Biochemist: An arginine sits on a helix at this site, with acidic residues and a hydrophobic patch nearby. The target is a PqqD family protein from a Rhodospirillaceae bacterium, or possibly one domain of it.

Target sequence: MQHGRLLRNFAQKNQRFIVSEKKTYSRNPAVTETDIDDELFLVEPESEEVFYMDTVSAGLWRLLEEPASFQDIISVYSAAFPDSDSKQIENDLRKALDDLLERGLALE

Starting nanobody: QVQLVESGGGLVQAEGSLRLSCLVSGDIHIYLEYGWYRQAPGKQREFVARIGYRGGIKYADSVRGRFTISKDNSKKTLYLQMGSLQPEDTAVYYCRLNVFGTYWGQGTQVTVSS

Co-folded model of the target and the binder:
Amino acid sequence: MQHGRLLRNFAQKNQRFIVSEKKTYSRNPAVTETDIDDELFLVEPESEEVFYMDTVSAGLWRLLEEPASFQDIISVYSAAFPDSDSKQIENDLRKALDDLLERGLALE
Amino acid sequence: QVQLVESGGGLVQAEGSLRLSCLVSGDIHIYLEYGWYRQAPGKQREFVARIGYRGGIKYADSVRGRFTISKDNSKKTLYLQMGSLQPEDTAVYYCRLNVFGTYWGQGTQVTVSS
């Protein structure tokens, strides 16, 4: 395995958690959704990978029915979970959105 | 703590119409998706219609043009207006609500006779 290829993959992982609050995000229109036993699954058509959406990620996907900013998303989740720590909500959402972006399920 | 109660089902002649209602109760400030599903005897539950968070509406191909989904936020009620009903529309109809979990009603029977 070449050293440069390994370093590039590591660097890409370390930089994937950059969610800009000024940008809007949307669904990848090529992704299809399947609802099985009340669980949401997304299929990325190019790779044919199937991704399970936990409660946070499923809600995020539903909110992206139309383009939304990160602040819009935080506002909805904060209203839905008023007793929860707002910083924890923001952190969980950043991780979930970054994951959707990395997997190609959501677009900038 | 969230409850969904369907009403408006019954027996109707083919080509007839029914309006289903789903009353949502509980302390809910945000609704992510409202939907109607149905289950005929011996079949799996199937999608009928939904309204997304931003108001986008989707229908199953089998009901497009005949059914209309709507909601009244002041009454906390989801509706399904069903027209041009056919015997194959016979099923138990369920409303579904997604907040950050999935909630189902108990269902209301719709029977369409020829």

Structural biologist: The structures are predictions, and every verdict on binding comes from scoring their interfaces, not from measurement. Numbering runs sequentially along each chain, without an antibody scheme. Substitutions are always in the nanobody, and each mutant is built on, and compared with, the best design so far.

Biochemist: The first mutant combines R54->G and R96->G.

Structural biologist: R54, in CDR2, contacts target E65 and E66, while R96, in CDR3, forms a salt bridge with target D35. The mutant is far inferior by the score, with no reliable binding geometry predicted. Losing that bridge or loosening the loops with glycines could be responsible.

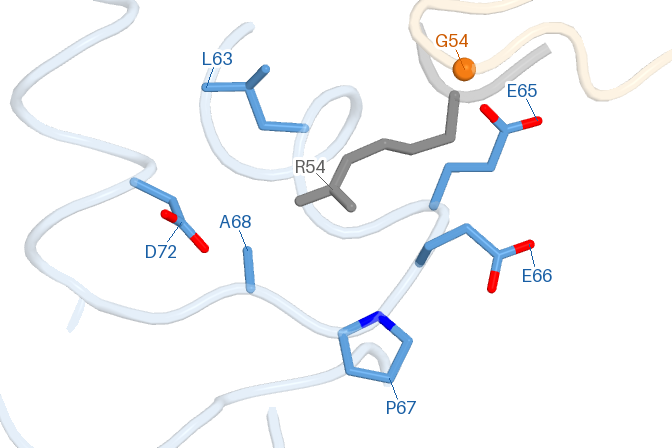
R54->G, overlaid on the earlier pose near target E65 and E66, with the old side chain gray, the new residue orange and target residues blue. These views use one predicted model apiece and draw its polar contacts as dashes; the description keeps to bonds found in a majority of the models.

Biochemist: What about I30->V with Y31->L, in CDR1?

Structural biologist: I30 rests against target A79, and Y31 has no lasting contact. This pair is superior by the score and is kept. V30 reaches both A79 and A80, while L31 stays uninvolved. The shorter branched side chain may sit more snugly against the helix, though neither substitution is tested alone.

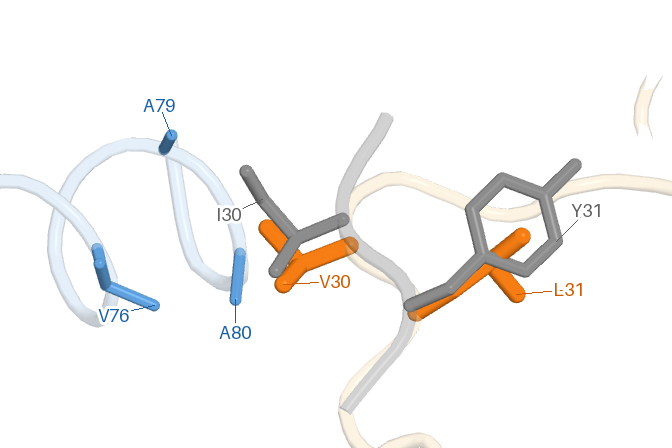
I30->V and Y31->L beside target V76, A79 and A80.

Biochemist: And R54->S with V99->N?

Structural biologist: R54 now touches target L63, E66 and A68 and pairs with D72; V99, in CDR3, has no regular partner. By the score the mutant is far superior, and both substitutions carry forward. S54 and N99 make backbone hydrogen bonds with target E65 and R62, respectively. Serine probably lets CDR2 lie close to the acidic loop, but the credit is shared.

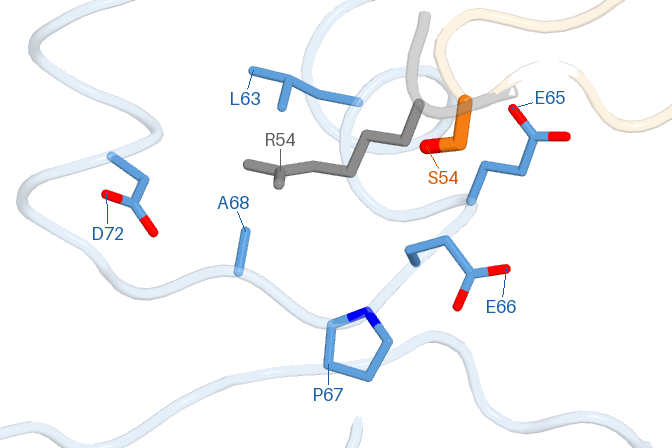
R54->S near target L63, E65, E66 and D72.

Biochemist: Next come I28->F, G56->L and I57->T.

Structural biologist: Only G56, in CDR2, engages the target, through a backbone hydrogen bond with E65. The result is about level by the score, so the best design so far stands. L56 leans on E65 instead, and S54 gains a hydrogen bond to it, perhaps compensating. F28 and T57 find no partners.

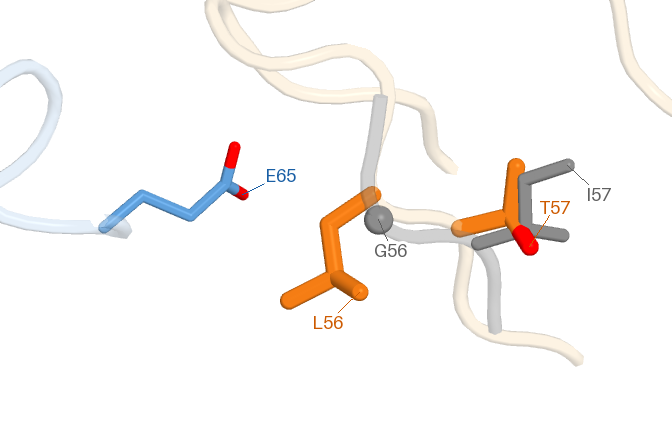
G56->L and I57->T near target E65.

Biochemist: How do V30->A, R96->S and F100->T fare?

Structural biologist: V30 covers target V76, A79 and A80, and R96 bridges to D35 and D38. F100, in CDR3, nestles among target G59, Y77, A80 and F81. The mutant is far inferior by the score and cannot be placed with confidence. Shrinking all three plausibly strips away both hydrophobic burial and charge pairing.

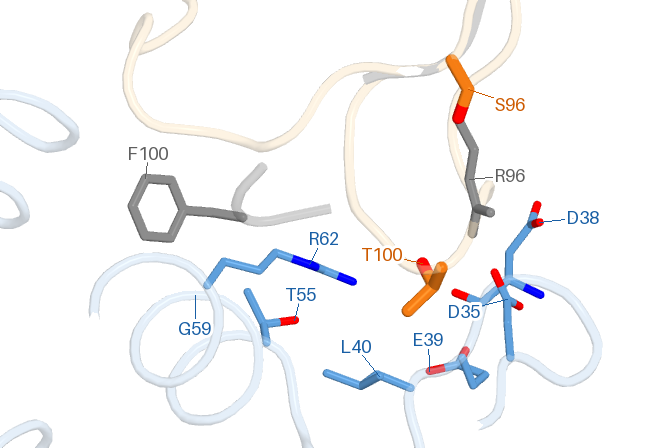
F100->T and R96->S, overlaid on the earlier pose near target D35, D38, T55 and G59.

Biochemist: Back in CDR2, what of G52->R with S54->T?

Structural biologist: G52 only grazes target E65, while S54 bonds with it and touches E66. The score rates this pair far inferior. R52 forms a salt bridge with E65 but approaches the target's positively charged R27. Binder positions 53, 54 and 56 all lose their backbone bonds with E65, suggesting that added bulk disturbs the loop's fit.

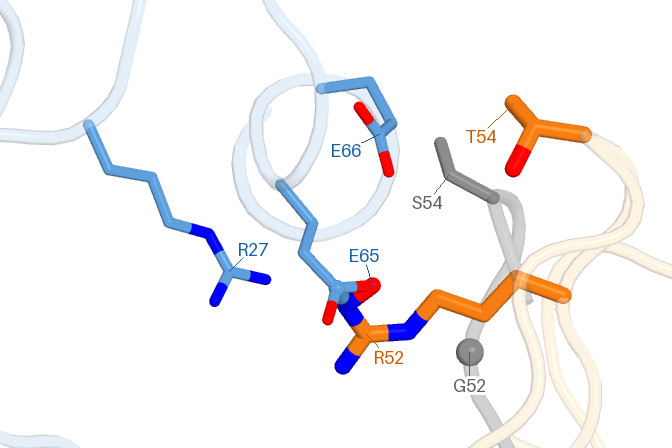
S54->T and G52->R near target R27, E65 and E66.

Biochemist: Then G55->Y with T102->S?

Structural biologist: G55 brushes target E65, and T102, in CDR3, lies against target D38 and bonds to its backbone. The mutant is comparable by the score and is not adopted. Y55 hardly engages, and S102 keeps the contact without the bond, which therefore seems dispensable here.

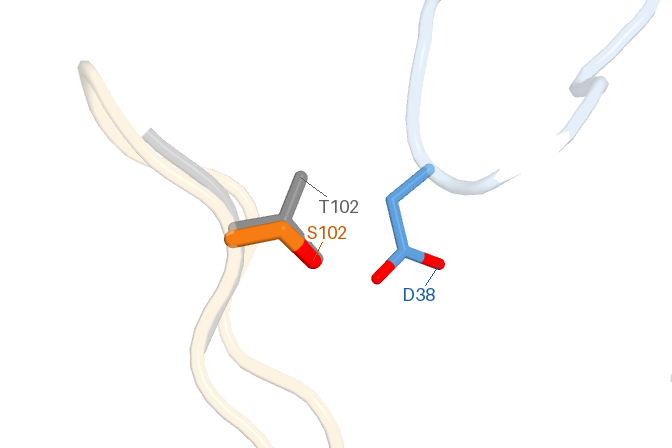
T102->S beside target D38.

Biochemist: Consider G52->K, S54->T and F100->Y.

Structural biologist: G52 and S54 face target E65, and F100 occupies the patch around target Y77 and F81. This combination is far inferior by the score, and no dependable pose emerges. CDR2 may again be crowded, or the tyrosine hydroxyl may suit the patch poorly.

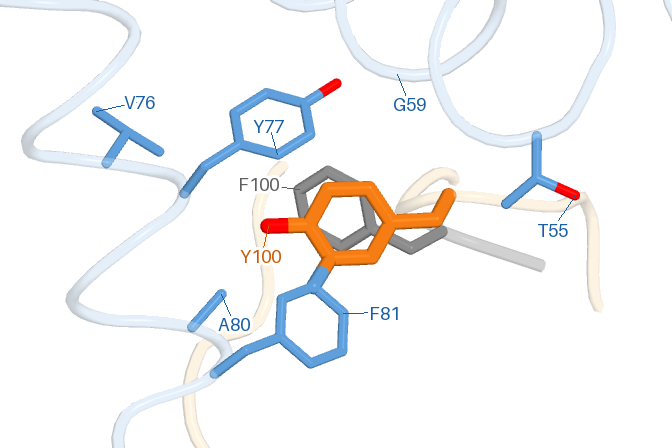
F100->Y near target G59, Y77, A80 and F81.

Biochemist: What happens with I28->V, H29->N and N98->D?

Structural biologist: In CDR1, I28 has no stable partner and H29 touches target A80 and P82. N98, in CDR3, lies against target R62. The mutant is superior by the score and becomes the best design so far. V28 stays uninvolved, N29 bonds to the backbone of target A79, and D98 and binder E33 both gain salt bridges with R62, although N99 loses its bond there. Charge pairing is a likely contributor, but the substitutions are not separated.

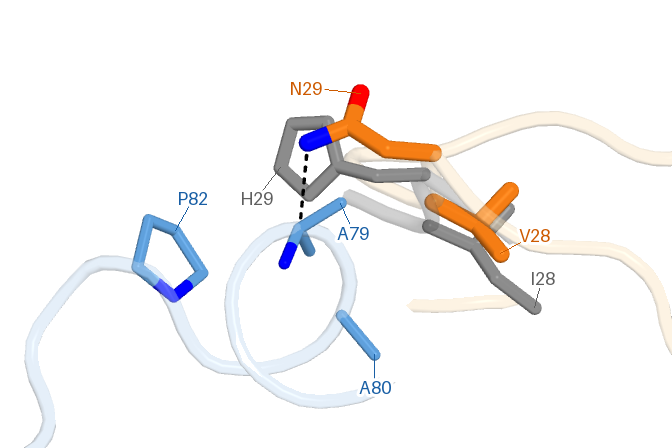
H29->N and I28->V near target A79, A80 and P82.

Biochemist: And E33->L with R96->N?

Structural biologist: Binder E33, in CDR1, pairs with target R62, and R96 with target D35 and D38. By the score, the mutant is inferior. The nanobody shifts position, L33 meets target E65, and N96 holds nothing consistently. Neutral side chains cannot replace those salt bridges, which probably help orient the binder.

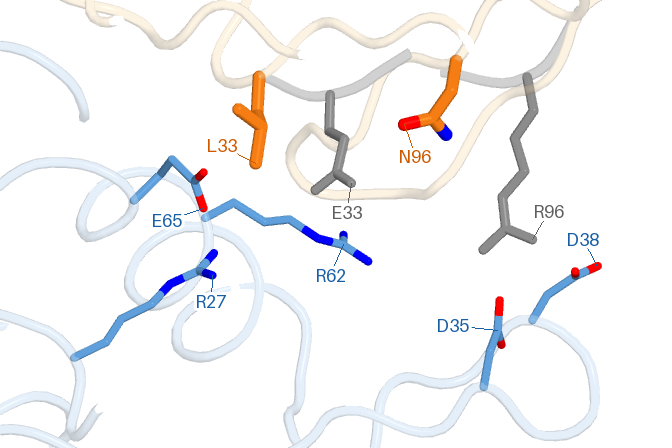
E33->L and R96->N near target D35, D38, R62 and E65.

Biochemist: How about V30->M with G101->H?

Structural biologist: V30 sits against target V76, A79 and A80, while G101, in CDR3, skims target T55. This one is far inferior by the score, with its placement left uncertain. Either larger side chain might lack room against the helices.

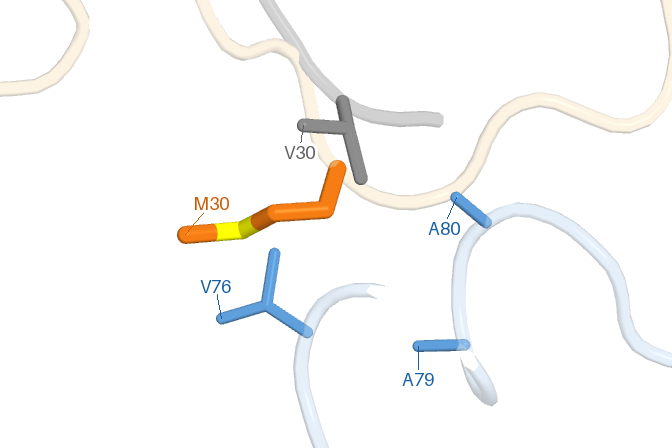
V30->M beside target V76, A79 and A80.

Biochemist: What does F100->Y with T102->S give?

Structural biologist: F100 contacts target Y77, A80 and F81, and T102 holds target D38. The pair comes out far inferior by the score. Y100 keeps those neighbors and adds a backbone hydrogen bond with target T55, while S102 nearly loses D38. Since T102->S was tolerated earlier, suspicion falls on the tyrosine. Burying a hydroxyl can be costly, but the contacts alone don't explain so large a drop.

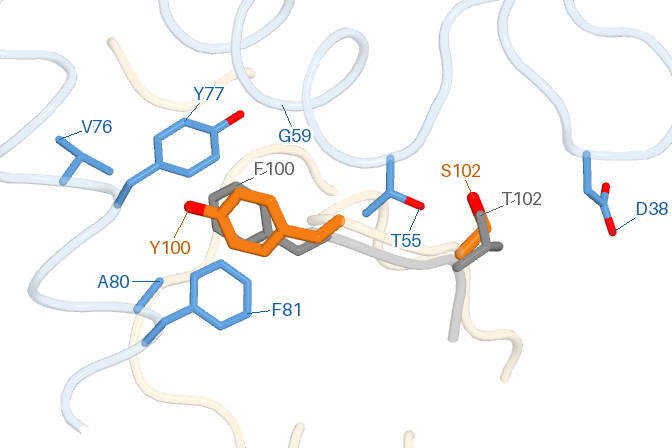
F100->Y and T102->S near target D38, T55, Y77 and F81.

Biochemist: Take G56->F with R96->S.

Structural biologist: G56 has its backbone bond with target E65, and R96 its bridges to target D35 and D38. The mutant ranks as inferior by the score. F56 rests on E65 without that bond, and S96 disengages. Leucine was tolerated at 56, so the missing arginine seems the likelier cause.

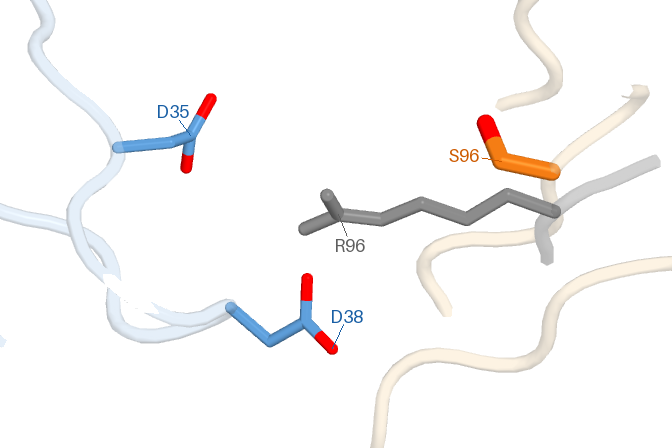
R96->S near target D35 and D38.

Biochemist: And N29->F with E33->D?

Structural biologist: N29 bonds to the backbone of target A79, and binder E33 pairs with target R62. The score puts the mutant down as far inferior. The pose moves, F29 finds no partner, and D33 ends up near the similarly charged target E65. Aspartate may be too short to reach R62, and phenylalanine cannot supply asparagine's hydrogen bond.

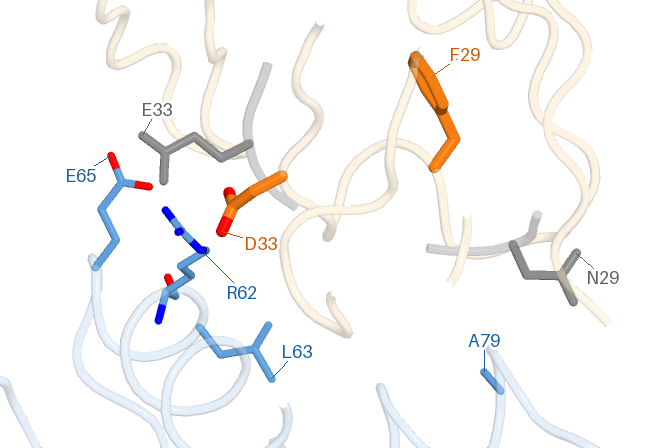
E33->D and N29->F near target R62, E65 and A79.

Biochemist: What about G56->K, D98->Y and T102->H?

Structural biologist: These residues engage target E65, R62 and D38, respectively. The trio is far inferior by the score. K56 pairs with target E66, Y98 spreads over target A58, G59 and R62, and H102 preserves the D38 contacts. Apparently the gains cannot repay the loss of D98's salt bridge and the backbone bonds that Y53 and G56 made with E65.

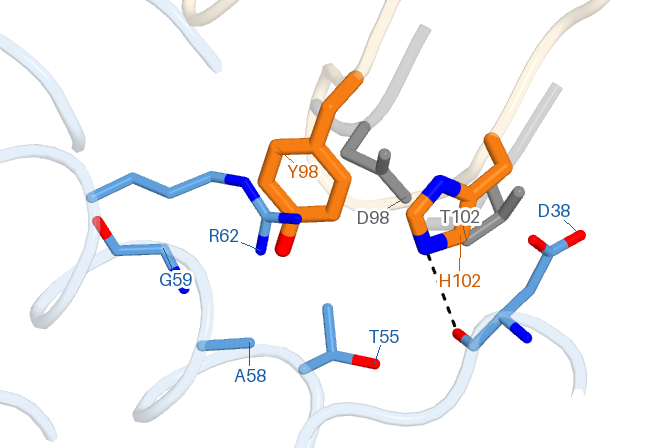
D98->Y and T102->H near target D38, A58, G59 and R62.

Biochemist: And S54->D with G56->K?

Structural biologist: Both original residues make backbone hydrogen bonds with target E65. By the score, this mutant is far inferior. Both bonds disappear, as does binder E33's bridge to target R62, although K56 pairs with target E66 and binder R50 with E65. D54 sits against E66, where like charges probably repel.

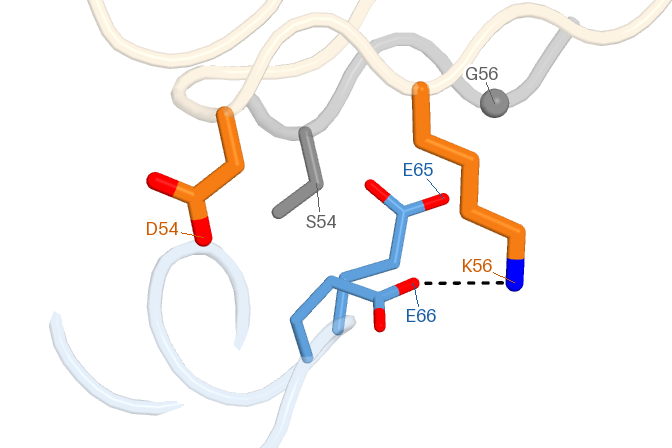
S54->D and G56->K beside target E65 and E66.

Biochemist: Which design is best overall?

Structural biologist: The one carrying I28->V, H29->N, I30->V, Y31->L, R54->S, N98->D and V99->N. It is far superior to the start by the score, and its interface is predicted confidently.

Final nanobody: QVQLVESGGGLVQAEGSLRLSCLVSGDVNVLLEYGWYRQAPGKQREFVARIGYSGGIKYADSVRGRFTISKDNSKKTLYLQMGSLQPEDTAVYYCRLDNFGTYWGQGTQVTVSS

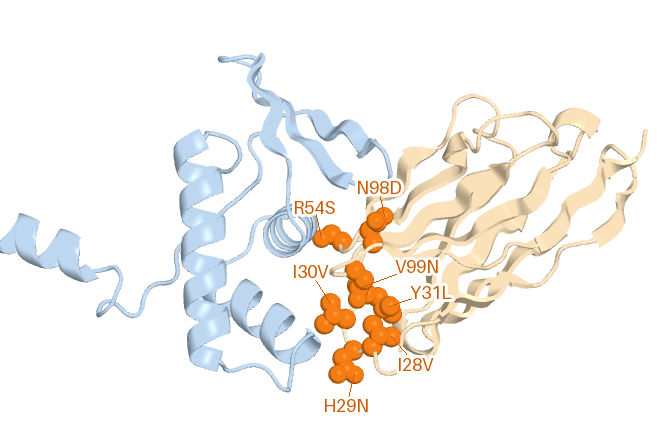
The final complex, with the target pale blue, the binder pale orange and side chains that differ from the start as orange spheres.

Biochemist: So what does this target want from a binder?

Structural biologist: The substitutions come in groups, so individual preferences are inferences. The predictions favor complementary charges: binder E33 and D98 around target R62, and binder R96 against target D35 and D38, with binder T102 and W104 also holding D38. On the hydrophobic helical surface they favor a compact V30, L32 against target G59 and L63, and phenylalanine at 100, with N29 bonding to target A79. At target E65, they favor backbone hydrogen bonds from binder Y53, S54 and G56, with small residues at 52 and 54.

They disfavor removing R96, replacing either acid, putting threonine or tyrosine at 100, and crowding positions 30 and 101. They also argue against threonine or aspartate at 54 and long basic side chains at 52 or 56, where new salt bridges come with the loss of the loop's backbone bonds.